The target is a DUF3090 family protein from Chloroflexota.

Target sequence: MNNYYVRNIENIECVSIGSPGNRTFFLSLTNFNKVQEETRNESKIKIWLEKEQLVSLYLLLKSPEETQDKIEDNFIENFGVFNLEVKGTDFSLDSDSKTCKLIFLSEEINEENILIKIYIYLDKLQAENLGDKIIKVCESGRKKCPLCHLPKNLDGTCDGSPCFKKNGHINLN

Starting binder sequence: QSIFRFRFRRGGFYLFDENGNLIFSGPMKPVDDEEIDEIYEELKEKMPESEAEKFIDFLRKYRKVYDSIQ

Folding the sequences together gives this model.
């Protein structure tokens, strides 16, 4: 199993490809492990995940379980610029007061049975922002309200507002 | 110590203790209230009630979010 460590990451994106009902998703990490004088490098990781995995990851990022032990960064001397494309199979998240350590167990996309473990160190703001990006991308294929045609949110609102069509008529939903 | 370790494989949630023993596995899909009650009763035999409640809360939140993005 090959271990890769990611720190000082600049860009984290969640990307969907395809049409509603047939979307595929990946996390895109770029421009990481920069040394002090670098402004940019060619580092890149794609982690393919299913929607079900992304919902679980969102929940972990939103409410991370804090560990009693401080998260240690033991790869300070082993910086590397690398490019990976993997299919994520397992993940977990540990956090302390400053750091979220996100761990993916994965397989290389083009060579079956090559196991890759990726350790991603995020600060709390980065973890929260990643969670927000994930759910926004997942919600973009949401079912629409039959009355007002706006996307339905988790709280029952129509795209953040009470359904304006309900106020004037019999509630059909 | 947390025993709350998620693993996500082909169609499943996996919960492991700190020693790597499998405590629970189930489909990576929302579970209804009857299933949640059954899972809770099973977990109470294997872990402290407070830890079982945390996992049940996770399953309820997962269902809510998953259903909202269909």

All structures and effects on binding described here are computed by a model, and none has been measured.

## Candidate 1: R9Y, F13R, K54L, V65M

In the binder's first strand, R9 forms a salt bridge with target D90, while F13 in the second strand grazes target S56. In the second helix, K54 pairs with target E65 and V65 rests against target V55 and Y58.

Predicted affinity falls sharply, and the starting design stays. The model cannot place this candidate reliably, so there are no new contacts to read. Removing both charge pairs may contribute, but the changes cannot be judged separately.

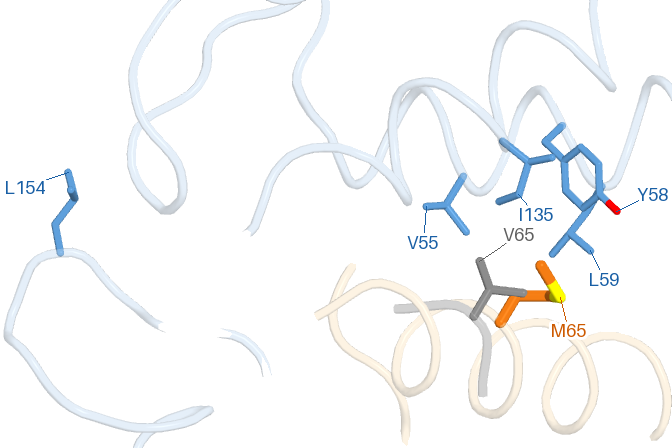
Binder change V65M near target V55, Y58 and L59, with the old side chain gray, the new one orange and target residues blue. Throughout, dashed lines are the polar contacts of just the one model drawn; a bond that most other predictions lack is treated as absent in the text.

## Candidate 2: F8D, Q70T

Binder F8, in the first strand, lies against target S56 and F91 and makes a backbone hydrogen bond to D90. Terminal Q70 only brushes target K51, R142 and K143.

Predicted affinity holds roughly level, and neither change is kept. D8 bonds backbone to backbone with target T89, T70 touches target L154, and the salt bridges from binder R9 and K54 disappear. The contacts do not explain why these losses cost so little.

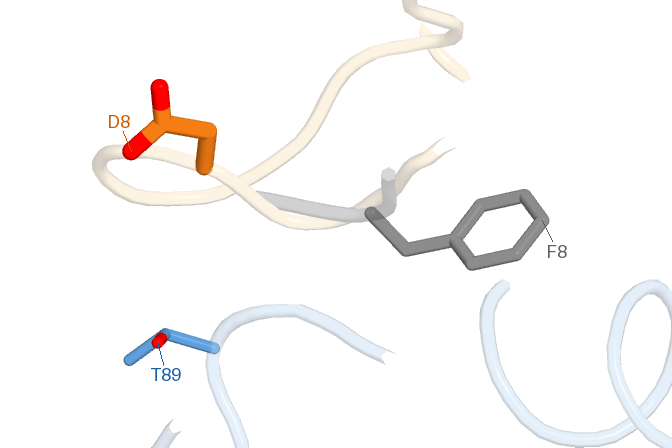
F8D beside target T89, with the old binder laid onto the new pose.

## Candidate 3: G12Y, F13Y, Y62F, S68F

In the binder's second strand, G12 has no steady partner and F13 grazes target S56. In the second helix, Y62 covers target V55, S56 and L59 and hydrogen-bonds to the E52 backbone, while S68 touches target L154.

There is little change in predicted affinity, so the starting design remains. Y12 finds no steady partner either, Y13 hydrogen-bonds to target S56, and F62 sits against target E52, V55 and L59. F68 spreads across target E139, R142 and K152 through L154. More contact evidently need not mean a better prediction.

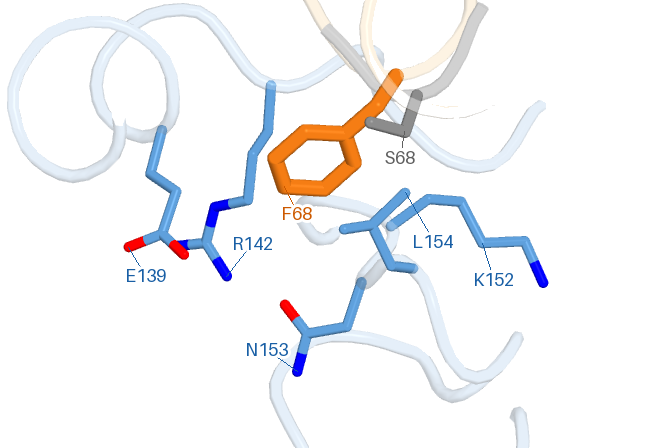
S68F among target E139, R142, K152, N153 and L154.

## Candidate 4: R9Y, F58L, K61A, I69Q

Binder R9 pairs with target D90. Along the second helix, F58 leans on target S56 and L59, and K61 on L59. Just past that helix, I69 nestles among target K51, C138 and E139.

Predicted affinity drops steeply, no reliable pose emerges, and the candidate is discarded. Shrinking both side chains over target L59 while making position 69 polar plausibly strips away nonpolar contact, though R9Y could also be responsible.

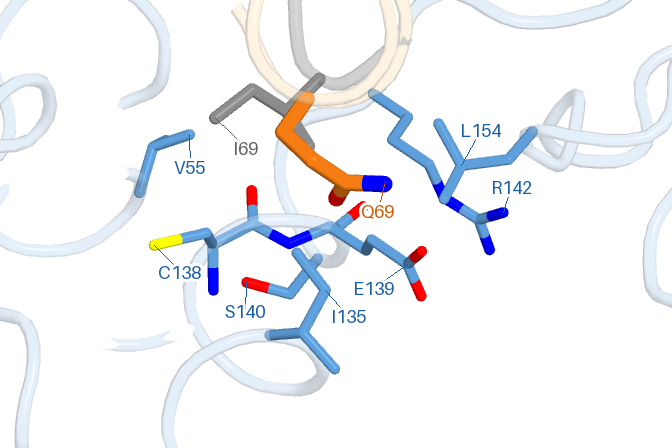
I69Q near target I135, C138 and E139, with the variant laid onto the earlier design's pose.

## Candidate 5: F58I, V65I

Both changes lie in the binder's second helix, where F58 contacts target S56 and L59, and V65 contacts target V55 and Y58.

Predicted affinity falls, and the starting design stays. The model gives no dependable pose. Position 58 has now lost its ring in two weaker candidates, suggesting that a broad, flat side chain suits it, but the effect of V65I cannot be separated out.

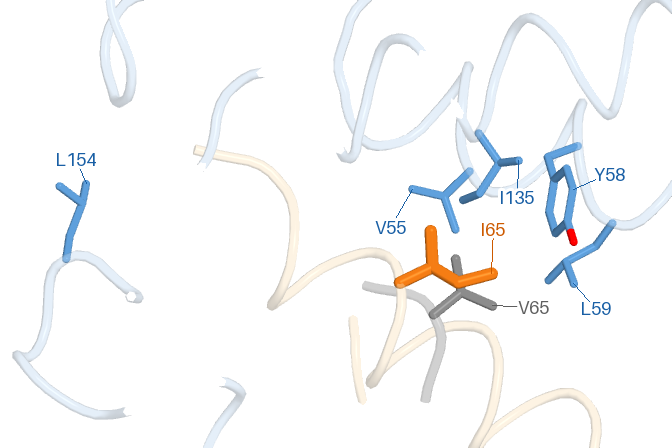
V65I near target V55, Y58, L59 and I135.

## Candidate 6: S68I, I69H

At the end of the binder's second helix, S68 touches target L154, and neighboring I69 fits among target K51, C138 and E139.

The result is a large fall in predicted affinity, with no trustworthy pose, and both changes are dropped. Like glutamine before it, histidine puts polar atoms where isoleucine offered only hydrocarbon, which may suit this spot poorly. S68I may share the blame.

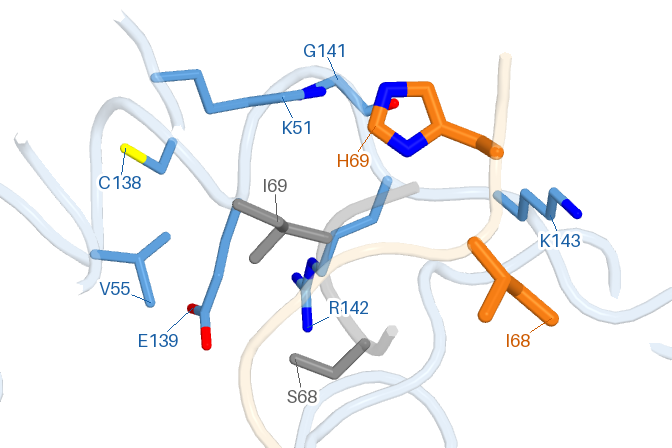
I69H and S68I near target K51, C138 and E139, with the variant laid onto the earlier design's pose.

## Candidate 7: R9Q, K54F, Y66F, I69L

Binder R9 and K54 form salt bridges with target D90 and E65, respectively. Y66, in the second helix, hydrogen-bonds to target E52, and I69 contacts target K51, C138 and E139.

Predicted affinity falls, so the starting design stands. Q9 hydrogen-bonds to target D90, F54 lies against target E65, and F66 stays beside target E52 without the hydrogen bond. L69 keeps the old neighbors and adds target I135. Weaker polar pairing or leucine's different shape could be the cost, but the contacts single out neither.

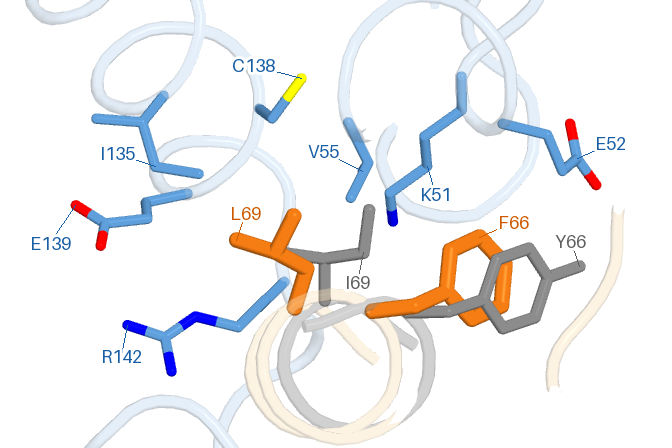
I69L and Y66F with target K51, E52, I135, C138 and E139.

## Candidate 8: F8V, S68R

Binder F8 meets target S56 and F91, with a backbone hydrogen bond to D90. At the far end of the second helix, S68 touches target L154.

Predicted affinity rises, making this the best design so far, and both changes carry forward. V8 keeps the contacts with target S56 and F91 and bonds backbone to backbone with F91. Valine favors strands, so it may help the binder pair with the target's strand. R68 adds a salt bridge to target E139, and either change could account for the gain.

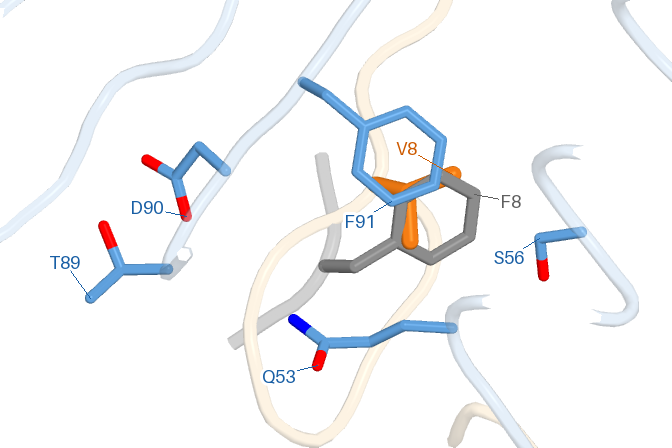
F8V beside target S56, D90 and F91.

## Candidate 9: S2V

S2 sits in the binder's opening loop and makes only fleeting contact with target E65.

Predicted affinity is essentially unchanged, and serine stays. V2 has no steady target contact, so this position probably lies too far out to matter much.

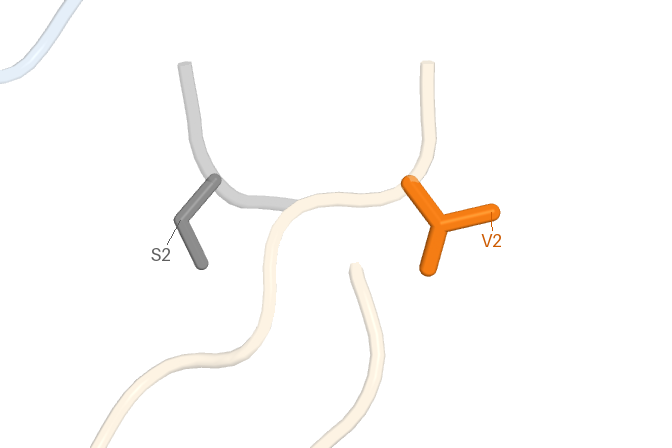
S2V with the old binder laid onto the new pose and no target residue close enough to draw.

## Candidate 10: Y62M, V65W

These second-helix positions face the same target helix, with binder Y62 against V55, S56 and L59, and binder V65 against V55 and Y58.

Predicted affinity plunges, and candidate 8 remains the best design so far. With no reliable pose, the cause is uncertain: tryptophan may be too bulky for valine's place, and flexible methionine may be a poor substitute for a ring.

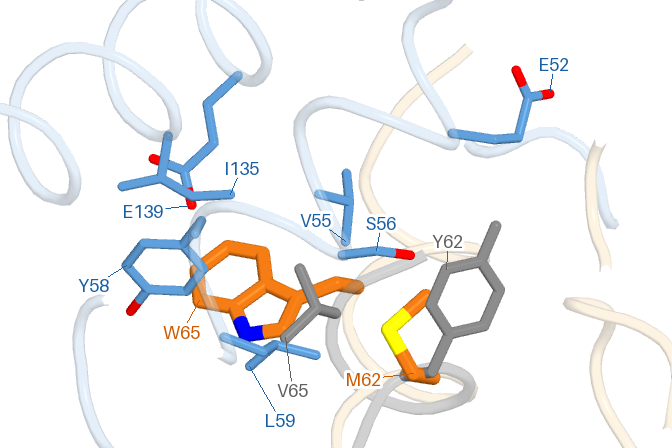
V65W and Y62M facing target V55, S56, Y58 and L59.

## Candidate 11: Q1G, R5K

The binder's terminal Q1 touches target Q68, and R5 in the first strand forms a salt bridge with target D94.

Predicted affinity hardly moves, and neither change is adopted. G1 only skims target E66 and Q68, while K5 scarcely reaches target D94. That salt bridge seems to contribute little, as is common for charge pairs exposed to water.

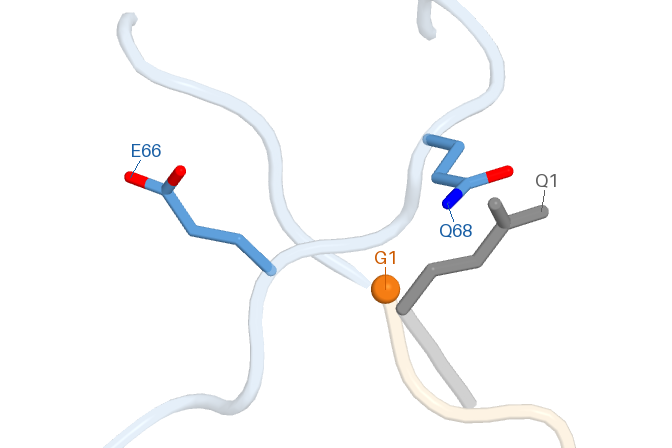
Q1G near target E66 and Q68.

## Candidate 12: Y66M

Binder Y66, late in the second helix, lies against target E52 and hydrogen-bonds to it.

This change alone raises predicted affinity, and M66 joins the best design so far. Methionine gives up the hydrogen bond but touches target V55 as well as E52. Its flexible, nonpolar chain probably settles against the target helix better than a rigid ring does.

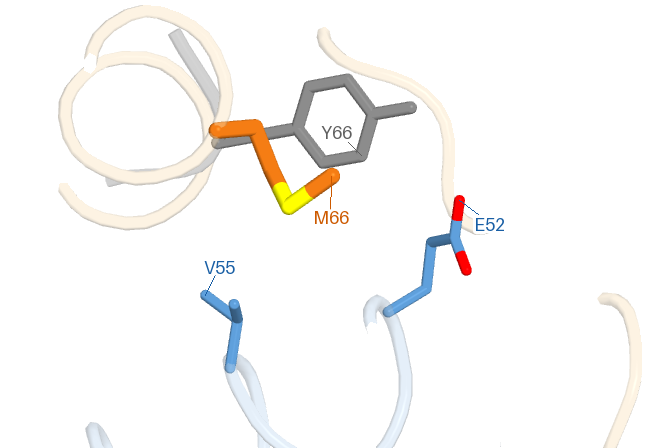
Y66M beside target E52 and V55.

## Candidate 13: Y62H

In the best design so far, binder Y62 covers target V55 and L59 from the middle of the second helix.

Predicted affinity falls, and tyrosine is retained. H62 still touches both residues and even hydrogen-bonds to target S56 and the E52 backbone. A smaller, more polar ring likely covers this nonpolar patch less well, and new hydrogen bonds may only replace those made with water.

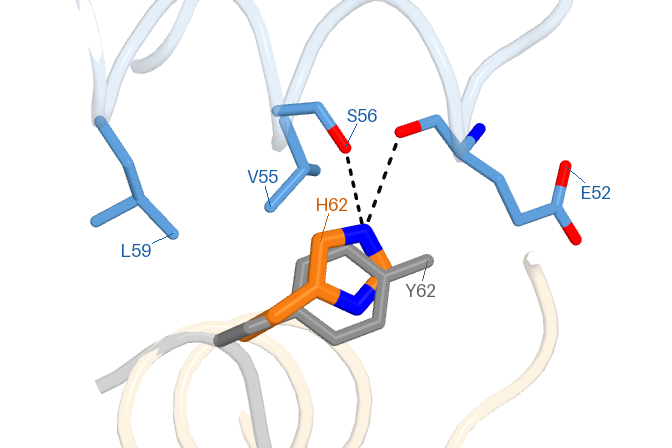
Y62H with target E52, V55, S56 and L59.

## Candidate 14: M28Y

M28, in a binder loop, rests against target E52.

Predicted affinity stays about the same, so methionine remains. Y28 touches the same target glutamate, suggesting that this position accepts a ring without profiting from it.

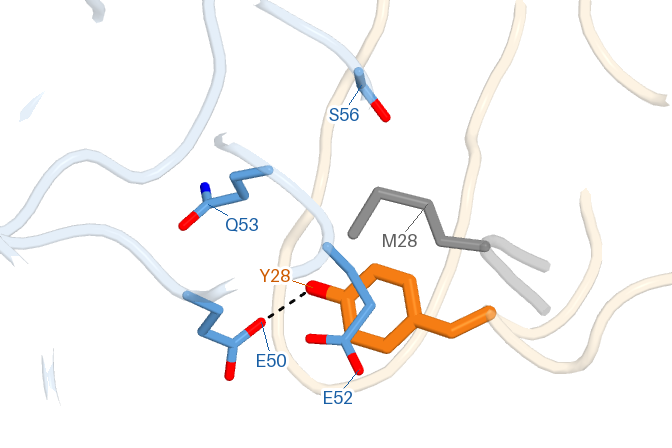
M28Y near target E50, E52, Q53 and S56.

## Candidate 15: R7T, V8A, K54R, K61L

In the binder's first strand, R7 lies against target S92, and V8 meets target F91 through packing and a backbone bond. In the second helix, K54 only grazes target E65, and K61 touches target L59.

Predicted affinity falls a long way, and candidate 12 stays in place. T7 hardly reaches target F91 and S92, A8 still touches F91 but lacks the backbone bond, and binder R9 loses its salt bridge. R54 pairs with target E65, and L61 keeps contact with target L59. Loosened strand pairing is a plausible cause, though no change is isolated.

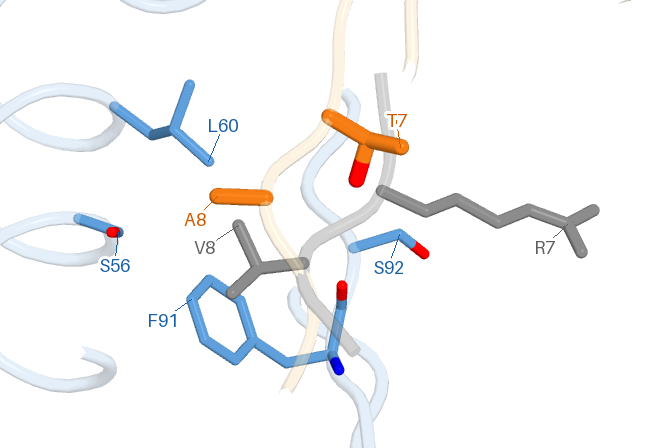
V8A and R7T near target F91 and S92.

## Candidate 16: R7Q, R9M, Y62L, D67N

On the strand, binder R7 contacts target S92 and R9 pairs with target D90. On the helix, Y62 covers target V55 and L59, while D67 brushes target N153 and L154.

Again predicted affinity falls sharply, and nothing is kept. Q7 scarcely touches the target, M9 meets target D90 without a salt bridge, L62 retains tyrosine's partners, and N67 gains a backbone bond to target L154. The loss of R7, shared with the previous candidate, or of the ring at 62 may matter most.

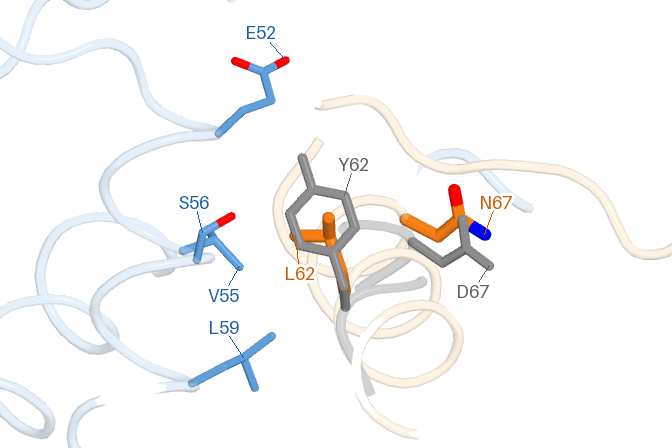
Y62L and D67N, with target E52, V55, S56 and L59.

## Candidate 17: R9I, F13Y, K54Y, Y62F

Binder R9 forms its salt bridge with target D90, F13 and K54 only graze target S56 and E65, respectively, and Y62 covers target V55 and L59.

Predicted affinity rises, and all four changes enter the best design so far. I9 lies against target D90, so that salt bridge is dispensable here. Y13 hydrogen-bonds to target S56, Y54 touches target E65 and bonds to the S63 backbone, and F62 contacts target E52, V55 and L59.

F13Y and Y62F also appeared in candidate 3 without a net gain. The benefit may therefore come from strand-friendly I9, from Y54, or from the combination in this newer design.

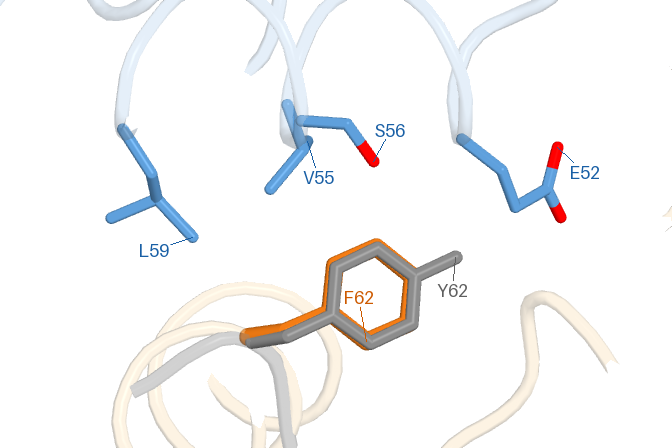
Y62F against target E52, V55 and L59.

## Candidate 18: F6I, V65I

Binder F6, in the first strand, touches target L60. V65, in the second helix, now contacts only target V55.

Predicted affinity climbs, and both changes are kept. I6 maintains the contact with target L60, while I65 reaches target V55, Y58 and I135, plausibly filling space that valine left open. V65I also appeared in the weaker candidate 5, which suggests that F58I or the earlier sequence context was the problem there. Here the credit cannot be divided between V65I and F6I.

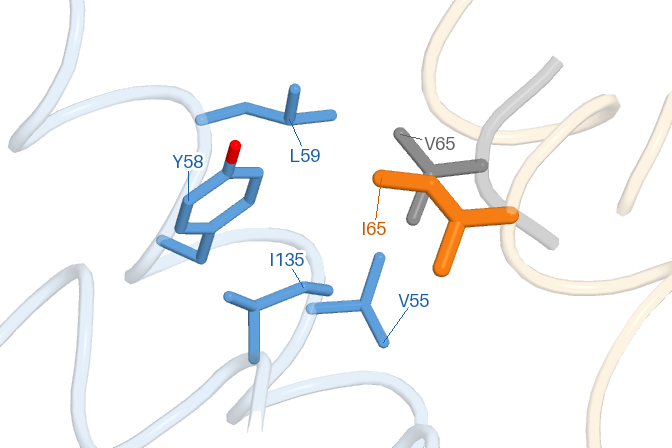
V65I among target V55, Y58, L59 and I135.

## What the predictions favor

Candidate 18 is the best design overall, with a confidently modelled interface and predicted affinity far above that of the start. It carries F6I, F8V, R9I, F13Y, K54Y, Y62F, V65I, Y66M and S68R.

Final binder sequence: QSIFRIRVIRGGYYLFDENGNLIFSGPMKPVDDEEIDEIYEELKEKMPESEAEYFIDFLRKFRKIMDRIQ

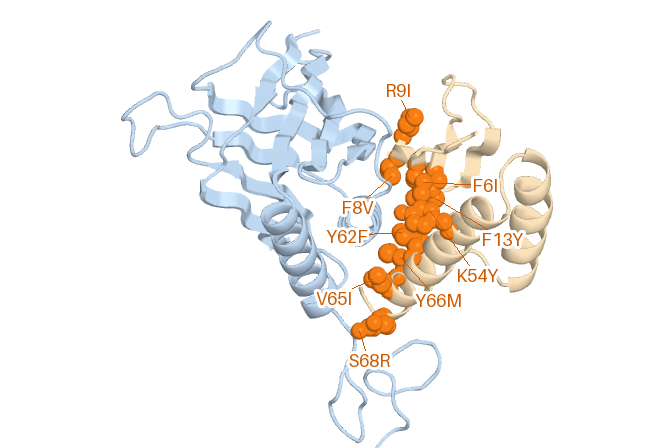
The final complex, with the target pale blue, the binder pale orange and side chains that differ from the start as orange spheres.

The predictions favor a nonpolar helix face over target V55, Y58, L59 and L60. That means large aromatic rings at binder 58 and 62, a medium branched side chain at 65, and flexible methionine at 66, with isoleucine at 69 beside target K51, C138 and E139. Only the preferences for methionine over tyrosine at 66 and tyrosine over histidine at 62 rest on single changes.

They also favor a binder strand paired with target T89 through S92, with branched residues at 6, 8 and 9 and arginine retained at 7. Around this core, the best combinations include binder Y13 bonding to target S56, Y54 to the target S63 backbone, and R68 pairing with target E139. Binder positions 1, 2, 5 and 28 tolerate the changes tried.

The predictions argue against a small polar ring at binder 62 and, less directly, against removing the rings at 58 or 62, placing tryptophan at 65, making 69 polar, or trimming 7 and 8 together. Close nonpolar fit and strand pairing appear to matter more to this target than added hydrogen bonds from side chains.